# Mutating an antibody Fv against GlpE

The target was the bacterial thiosulfate sulfurtransferase GlpE.

Target sequence: MNNFKRISTTDANELILRQTNLIDIRDQNSFNTRHIDNAINLNDENIESFIKEADKKIPTIVYCYHGHSSQNAAQYLSSMGFTEVYSVDGGFEDWKKSVI

Starting Fv, numbered sequentially along each chain, with its residues marked VH or VL throughout: VH: QVQLVQSGGEVKKPGASVKVSCKASGYRLSLLIISWVRQAPGQGLEWMGWINLEVGVANYEQKFQGRVTMTTDTSTGTAYMELRSLTSDDTAVYYCARYSLIVFSGSFNFIMDVWGQGTTVTVSS VL: DIQLTQSPDSLAVSLGERATINCKSSQSLLSSDSGKNDLAWYQQKPGQPPKLLIYWASTRASGVPDRFSGSGSGTDFTLTISSLQAEDVAVYYCQQNYGPSVTFGGGTKVDIK

The predicted pose of the binder on its target:
Amino acid sequence: MNNFKRISTTDANELILRQTNLIDIRDQNSFNTRHIDNAINLNDENIESFIKEADKKIPTIVYCYHGHSSQNAAQYLSSMGFTEVYSVDGGFEDWKKSVI
Amino acid sequence: QVQLVQSGGEVKKPGASVKVSCKASGYRLSLLIISWVRQAPGQGLEWMGWINLEVGVANYEQKFQGRVTMTTDTSTGTAYMELRSLTSDDTAVYYCARYSLIVFSGSFNFIMDVWGQGTTVTVSS
Amino acid sequence: DIQLTQSPDSLAVSLGERATINCKSSQSLLSSDSGKNDLAWYQQKPGQPPKLLIYWASTRASGVPDRFSGSGSGTDFTLTISSLQAEDVAVYYCQQNYGPSVTFGGGTKVDIK
């Protein structure tokens, strides 16, 4: 049905050890304050160039604040031909607790 | 602006298939997602799924899985919806609509902001 | 699936008077990430396709007159037409895309009294 999967922060920590597109859709101030290492802050200014230039065959992991908006973004990227897309349950607010 | 023009109405017998077309035109055809929605006589709107016009990736509502196939012809900018094994319950107006992403500060959402004129499909014996 | 229930099924309102249409969701449409509700309103005039009026529960789409407003949050939403015009005779639908499936309310028919 959907072309993306929901994953835990634990599973996300394992996936990012591989080559991935790691996508943070939070606002720029939140991103600049703290984000998961190597994340790209995706917004309306860069989304078209990201879709055009990204490697769509590697895993793409999307996170937001709490894990809801990232599902919509994951669905959108799946519709754009990204073949392995994940949304992180709990978002950055949960993920930050397990990173350090 | 994007315009969506659909194929003409069709009359079908039970057990047949119907294929409705939706041709997109306008300045910004890239990244276009087409949603399909139907409306039975005197009834409300029922979402069927969507397809990316350029890439051809589709997602179907569970009720229609196995009976619906959505395809594209990128050379003409046309989306197609084929519904198989028709019954009288499939009599409806079938709409295509642009399924547009709106992005605002940590929010991703979708709206159907441009609609085709509709295609009436009548299934009768 | 998220069910949307509209009320009333139909109403008749005098020209220039206020029309109020309700939509109730079987679960909250409020996103904790955005603080926005994933609810839209559509107008469908006789013989025409639907037209988007409102998204995020309260944001008017481009070109939609100020007399149309949306309100509510969570599970309870309202579309208000502050001063009904003749061209507002239509069926109005709420729609959610909070869940993986898009669903619509059953519609509310608005007529002139």

Every structure and every effect on binding here came from computation, not measurement.

## 1. VL position 31

We begin in CDR-L1, where VL serine 31 to glycine reduced predicted binding. The serine had hydrogen-bonded to the target's His68, and glycine kept no stable contact. Neighbouring contacts went too, as did the distant salt bridge from VH Arg28 to Glu48. Perhaps glycine loosened the loop.

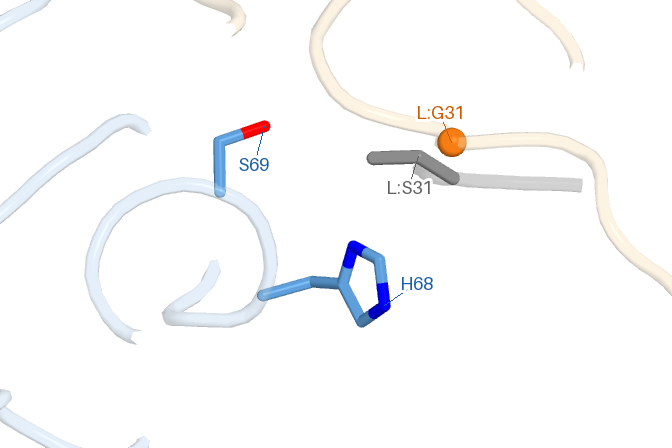
VL serine 31 to glycine near target His68 and Ser69, with the old side chain gray, the new orange and the target blue. The close-ups each come from a single predicted structure, whose polar contacts are dashed; some don't hold up in repeat predictions, and the text doesn't count them.

## 2. VL positions 32 and 33

With VL serine 32 to valine and VL aspartate 33 to serine, the modelled interaction got weaker. Look at what the aspartate had been doing: it hydrogen-bonded to the backbone of every target residue from Tyr65 to Ser69, as suits a carboxylate facing several amides. Serine merely rested against Tyr65, while valine lost the contact with His66.

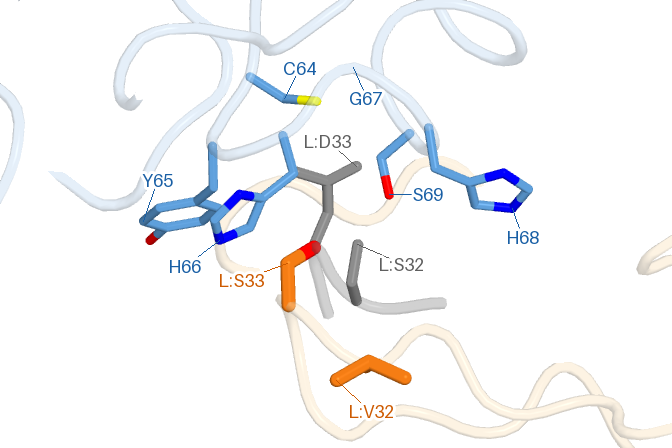
VL serine 32 to valine and aspartate 33 to serine beside target Cys64 through Ser69.

## 3. VH position 106 and VL position 31

This candidate paired VH glycine 106 to leucine with VL serine 31 to asparagine, and predicted affinity fell. The CDR-H3 leucine kept its backbone bond to the target's Ser69 and added packing against Arg26, Asp27 and Tyr65. The asparagine lay against His68 and bonded to Ser69. But VL Ser32 left His66, and VL Asp33 lost its bond to Gly67, so the extra bulk may have disturbed CDR-L1.

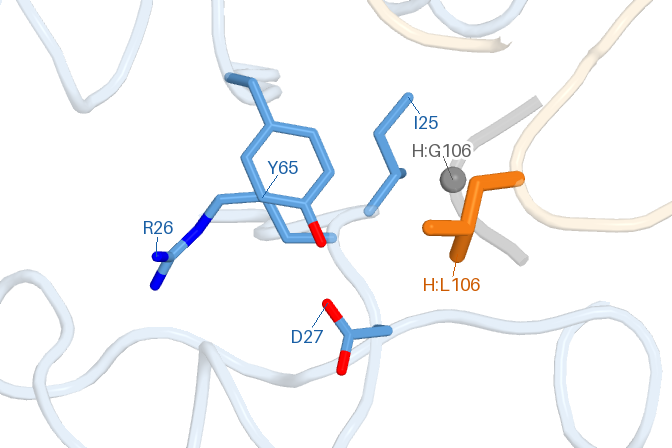
VH glycine 106 to leucine near target Ile25, Arg26, Asp27 and Tyr65.

## 4. VH position 31 and VL position 33

The modelled interface deteriorated with VH leucine 31 to valine and VL aspartate 33 to serine. In CDR-H1, the shorter valine touched the target's Met80 instead of Glu48, and the VH Arg28 salt bridge disappeared. Serine again made none of the aspartate's backbone bonds, a likely cost shared with candidate 2.

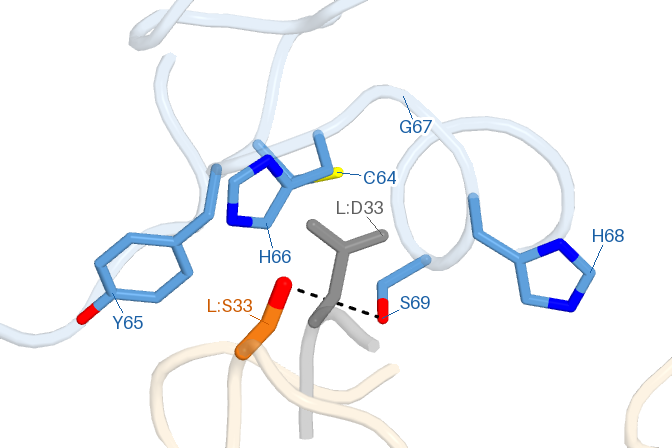
VL aspartate 33 to serine beside target Cys64 through Ser69.

## 5. VL positions 33 and 34

Next came VL aspartate 33 to leucine with VL serine 34 to threonine, and predicted binding was sharply reduced. The complex could not be placed reliably, leaving no new contacts to read. The serine had only grazed the target's Ser69, so suspicion falls on the leucine, whose side chain cannot accept hydrogen bonds.

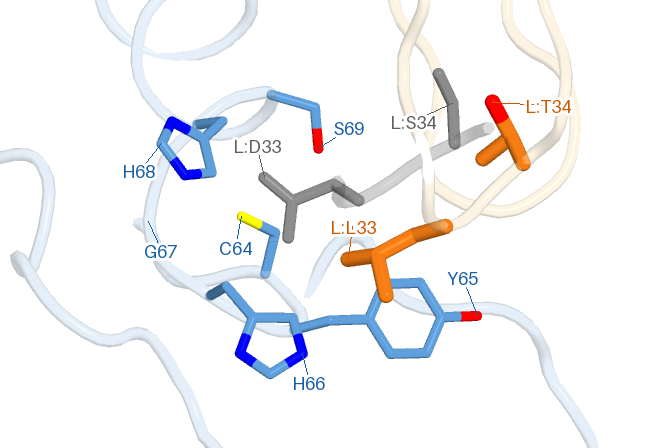
VL aspartate 33 to leucine and serine 34 to threonine with target Cys64 through Ser69.

## 6. VL positions 33 and 98

VL aspartate 33 to asparagine, together with VL tyrosine 98 to leucine, made the modelled interaction much weaker. Asparagine touched the target's Tyr65 and bonded to Ser69, but lost the backbone network despite its similar shape, hinting that charge mattered. In CDR-L3, leucine gave up the tyrosine's hold on His68 and only brushed Asn72.

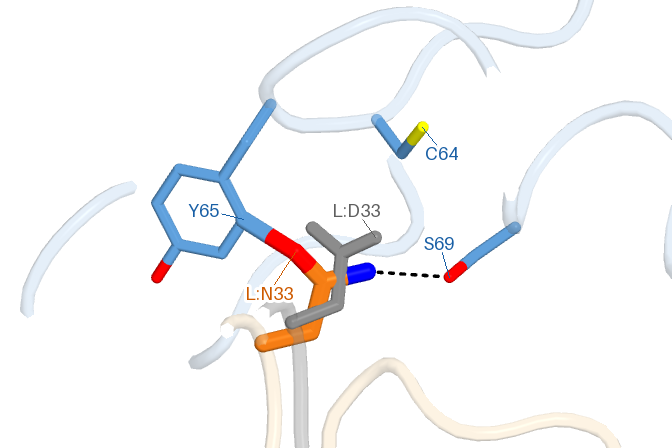
VL aspartate 33 to asparagine near target Cys64, Tyr65 and Ser69, with the old binder laid onto the new pose.

## 7. VH position 101 and VL position 98

Predicted affinity fell with VH leucine 101 to tyrosine and VL tyrosine 98 to arginine. The new CDR-H3 ring kept the contact with the target's Tyr76 and reached Ile47. Arginine hydrogen-bonded to His68, but the old packing and backbone bond there were gone. VH contacts with Met1, Asp44 and Gln75 also suffered.

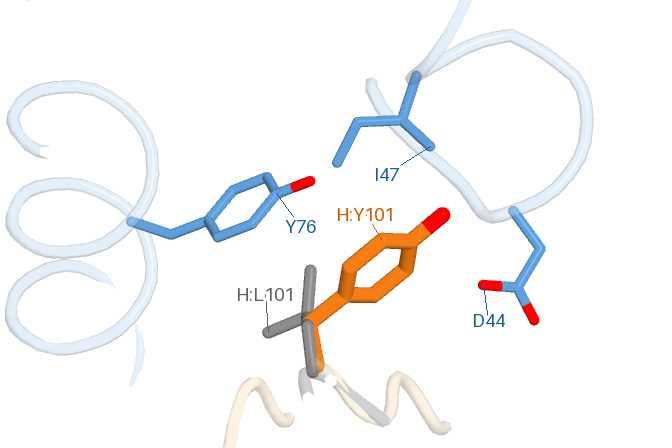
VH leucine 101 to tyrosine among target Asp44, Ile47 and Tyr76.

## 8. VH position 101

On its own, VH leucine 101 to tryptophan left predicted binding essentially unchanged. Like tyrosine, it reached the target's Ile47 as well as Tyr76. A large ring was therefore tolerated, which suggests, without proving, that the arginine was the trouble in candidate 7.

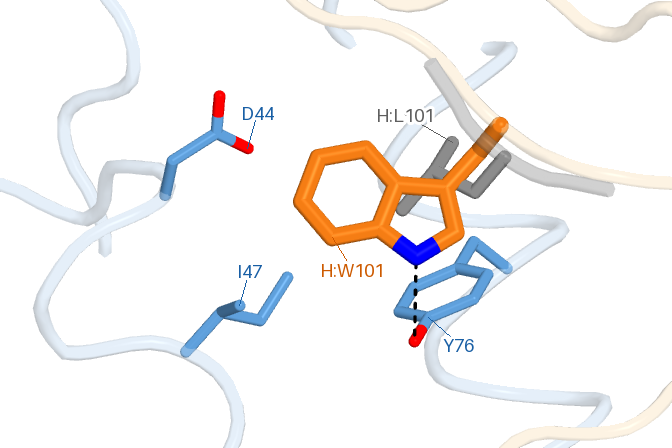
VH leucine 101 to tryptophan among target Asp44, Ile47 and Tyr76.

## 9. VH position 108 and VL position 34

With VH phenylalanine 108 to isoleucine and VL serine 34 to isoleucine, the modelled interface deteriorated badly. No trustworthy arrangement emerged. In the parent, the CDR-H3 phenylalanine had nestled among the target's Ile25, Ile47, Asn72 and Ala73. A shorter, branched side chain may fill that site poorly, though the VL mutation could also have contributed.

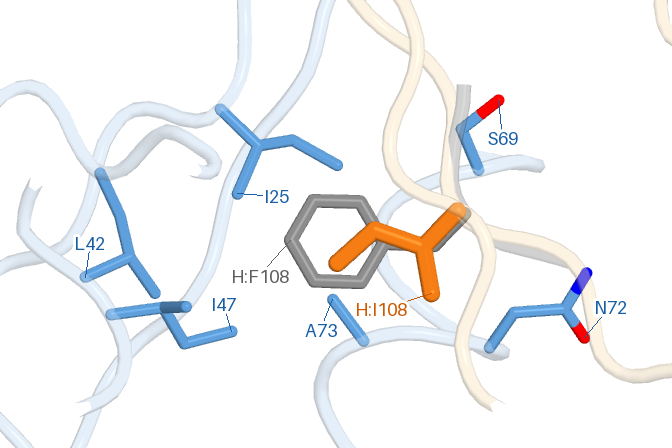
VH phenylalanine 108 to isoleucine with target Ile25, Leu42, Ile47, Ser69, Asn72 and Ala73.

## 10. VH position 101

Going smaller, VH leucine 101 to threonine kept predicted affinity about level. Threonine still touched the target's Tyr76, and a few lost contacts elsewhere made little difference. This position seemed fairly indifferent to size, and we still had the starting design as the parent.

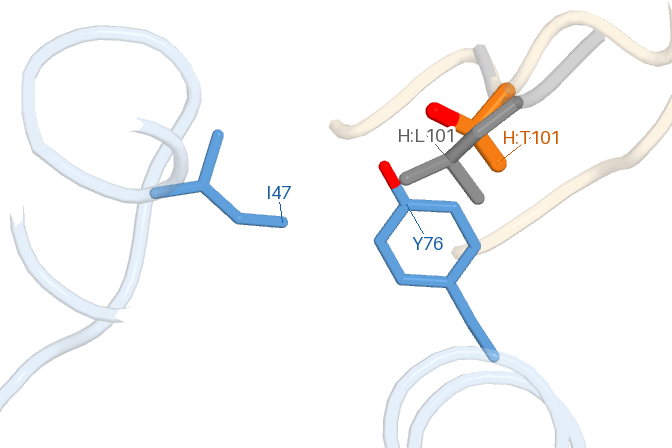
VH leucine 101 to threonine beside target Ile47 and Tyr76.

## 11. VL position 100

VL proline 100 to leucine improved predicted binding. The CDR-L3 proline had hardly reached the target's Asn2, whereas leucine packed against Phe4, Gln71 and Gln75. Its longer, nonpolar side chain probably covered surface that had gone unused. This candidate became the parent.

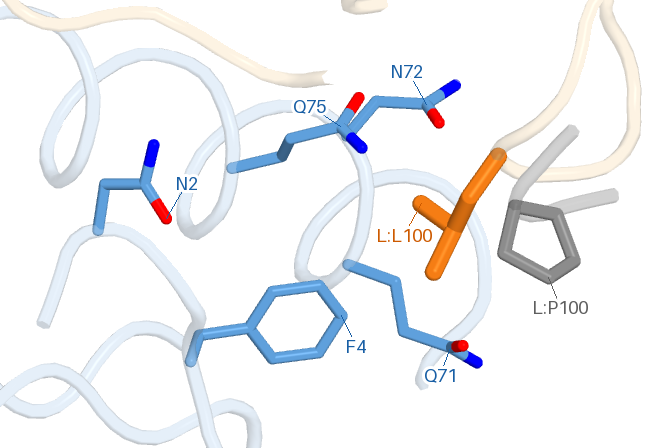
VL proline 100 to leucine with target Asn2, Phe4, Gln71, Asn72 and Gln75.

## 12. VH position 110 and VL position 100

When VH phenylalanine 110 to isoleucine was combined with VL leucine 100 to arginine, predicted affinity fell steeply. The CDR-H3 ring had leaned on the target's Tyr76, which isoleucine scarcely reached. Arginine bonded to Asn3 and touched Phe4, but abandoned Gln71 and Gln75. Both mutations thus gave up packing on the same helix, and either could be responsible.

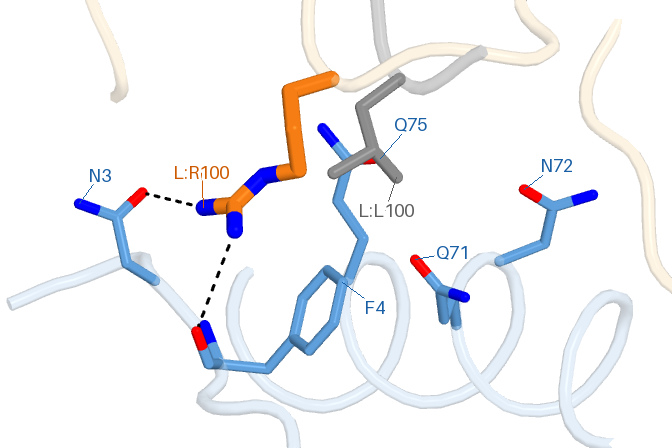
VL leucine 100 to arginine with target Asn3, Phe4, Gln71, Asn72 and Gln75.

## 13. VH position 55 and VL position 31

VH valine 55 to threonine plus VL serine 31 to asparagine made the modelled interaction stronger. In CDR-H2, threonine preserved the packing on the target's Met80, and its hydroxyl added a bond to the Ser79 backbone. Asparagine stayed against His68 but moved its hydrogen bond to Ser69. It had also appeared in candidate 3, so we cannot assume it helped by itself. Both mutations were carried forward.

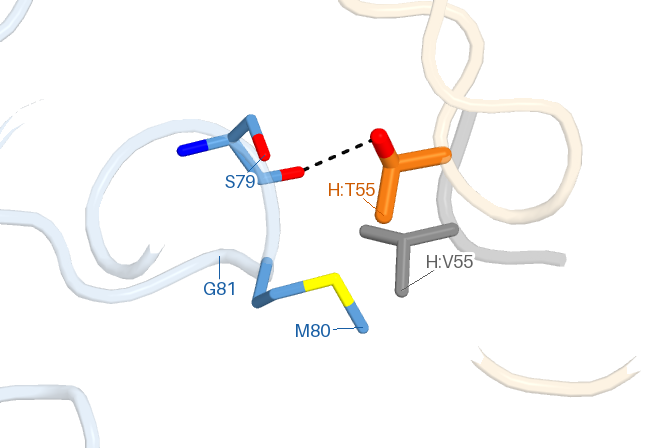
VH valine 55 to threonine near target Ser79, Met80 and Gly81.

## 14. VH position 33

Predicted binding was about the same after VH isoleucine 33 to asparagine. The CDR-H1 isoleucine had rested on the target's Tyr76, while asparagine only skimmed Tyr76 and Met80. A new bond from VH Asn59 to Ser79 may have offset the loss. The parent stayed.

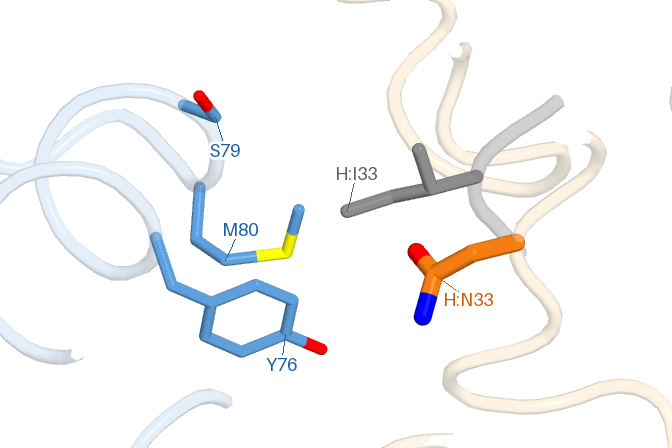
VH isoleucine 33 to asparagine near target Tyr76, Ser79 and Met80.

## 15. VL positions 33 and 98

For VL aspartate 33 to phenylalanine with VL tyrosine 98 to serine, the modelled interface deteriorated severely. Phenylalanine touched the target's Tyr65 but replaced none of the backbone bonds. Serine's backbone bonded to Asn72 instead of His68, which also lost its contact with VL Asn31. As in candidate 6, two grips on one region were released together.

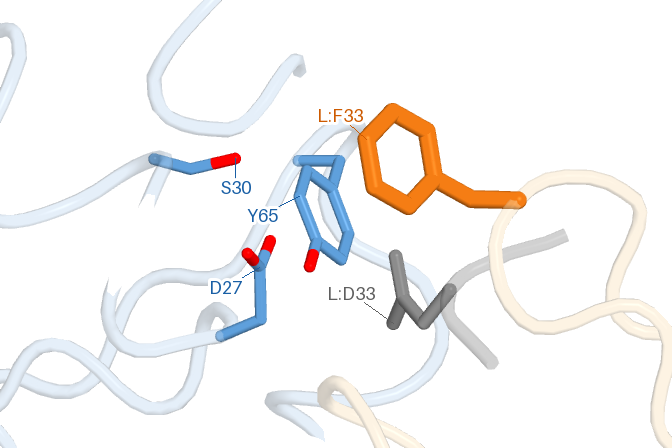
VL aspartate 33 to phenylalanine near target Asp27, Ser30 and Tyr65, with the old binder laid onto the new pose.

## 16. VH position 108 and VL position 32

VH phenylalanine 108 to tyrosine and VL serine 32 to asparagine left the modelled interaction much as it was. The ring stayed among the target's Ile25, Ile47 and Ala73, gaining a bond to the Leu42 backbone while losing packing on Asn72 and Tyr76. Asparagine touched His66 as serine had. Neither mutation was kept.

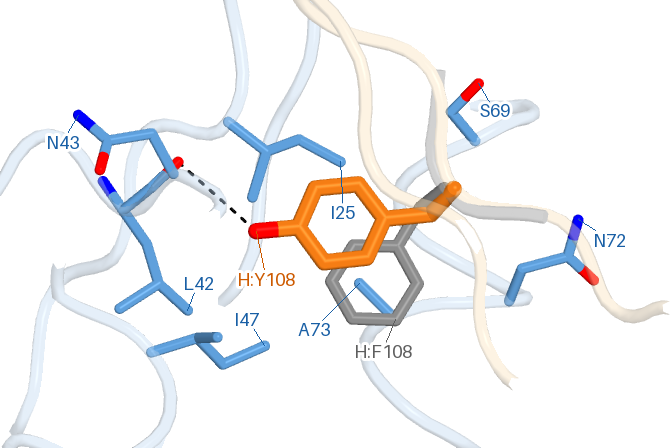
VH phenylalanine 108 to tyrosine with target Ile25, Leu42, Asn43, Ile47, Ser69, Asn72 and Ala73.

## 17. VH position 59 and VL position 99

With VH asparagine 59 to tryptophan and VL glycine 99 to tryptophan, predicted affinity rose. The CDR-H2 tryptophan kept the contact with the target's Met1 and extended to Gln75, which VH Trp50 relinquished. In CDR-L3, where glycine had made no lasting contact, the other tryptophan covered His68 and Gln71. Broad rings plausibly suited these surfaces, though their separate contributions are unknown. Both were kept.

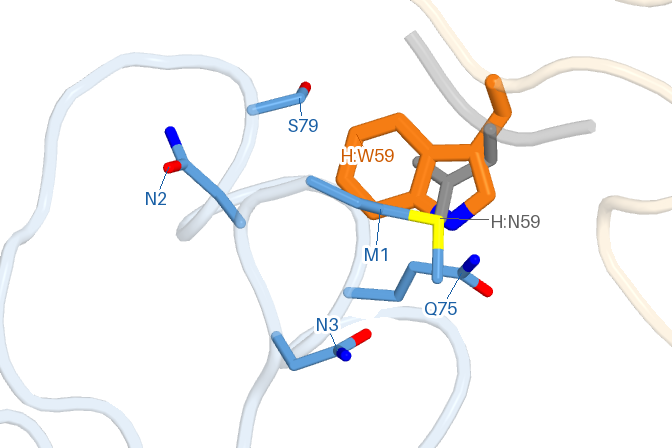
VH asparagine 59 to tryptophan with target Met1, Asn2, Asn3, Gln75 and Ser79.

## What the predictions favor

Candidate 17 was the best overall, with a confidently modelled interface and predicted binding far better than at the start. It carried VH Thr55 and Trp59, and VL Asn31, Trp99 and Leu100.

Final Fv: VH: QVQLVQSGGEVKKPGASVKVSCKASGYRLSLLIISWVRQAPGQGLEWMGWINLETGVAWYEQKFQGRVTMTTDTSTGTAYMELRSLTSDDTAVYYCARYSLIVFSGSFNFIMDVWGQGTTVTVSS VL: DIQLTQSPDSLAVSLGERATINCKSSQSLLNSDSGKNDLAWYQQKPGQPPKLLIYWASTRASGVPDRFSGSGSGTDFTLTISSLQAEDVAVYYCQQNYWLSVTFGGGTKVDIK

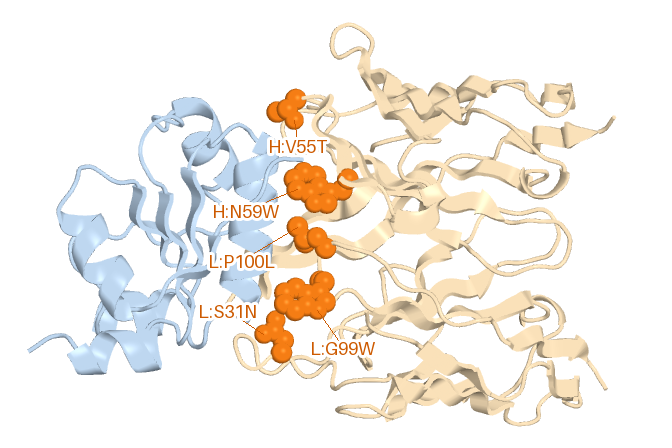
The final complex, with the target pale blue, the binder pale orange and side chains differing from the start as orange spheres.

So what does GlpE want? The predictions favor aspartate at VL 33, facing the target's backbone from Tyr65 to Ser69, and an aromatic ring at VH 108, among Ile25, Ile47 and Ala73. They also favor keeping VL Tyr98 on His68 and VH Phe110 on Tyr76. Candidates that gave up these features all fared worse, although each carried a second mutation.

Around that core, they favor leucine at VL 100 against the helix bearing Gln75, the tryptophan pair at VH 59 and VL 99, and the hydrogen-bonding pair of VH Thr55 and VL Asn31. They argue against glycine at VL 31 and, less directly, bulk at VH 106 or arginine at VL 98 or 100. Enlarging VH 101 offered no predicted gain: reaching more of the target was not enough by itself.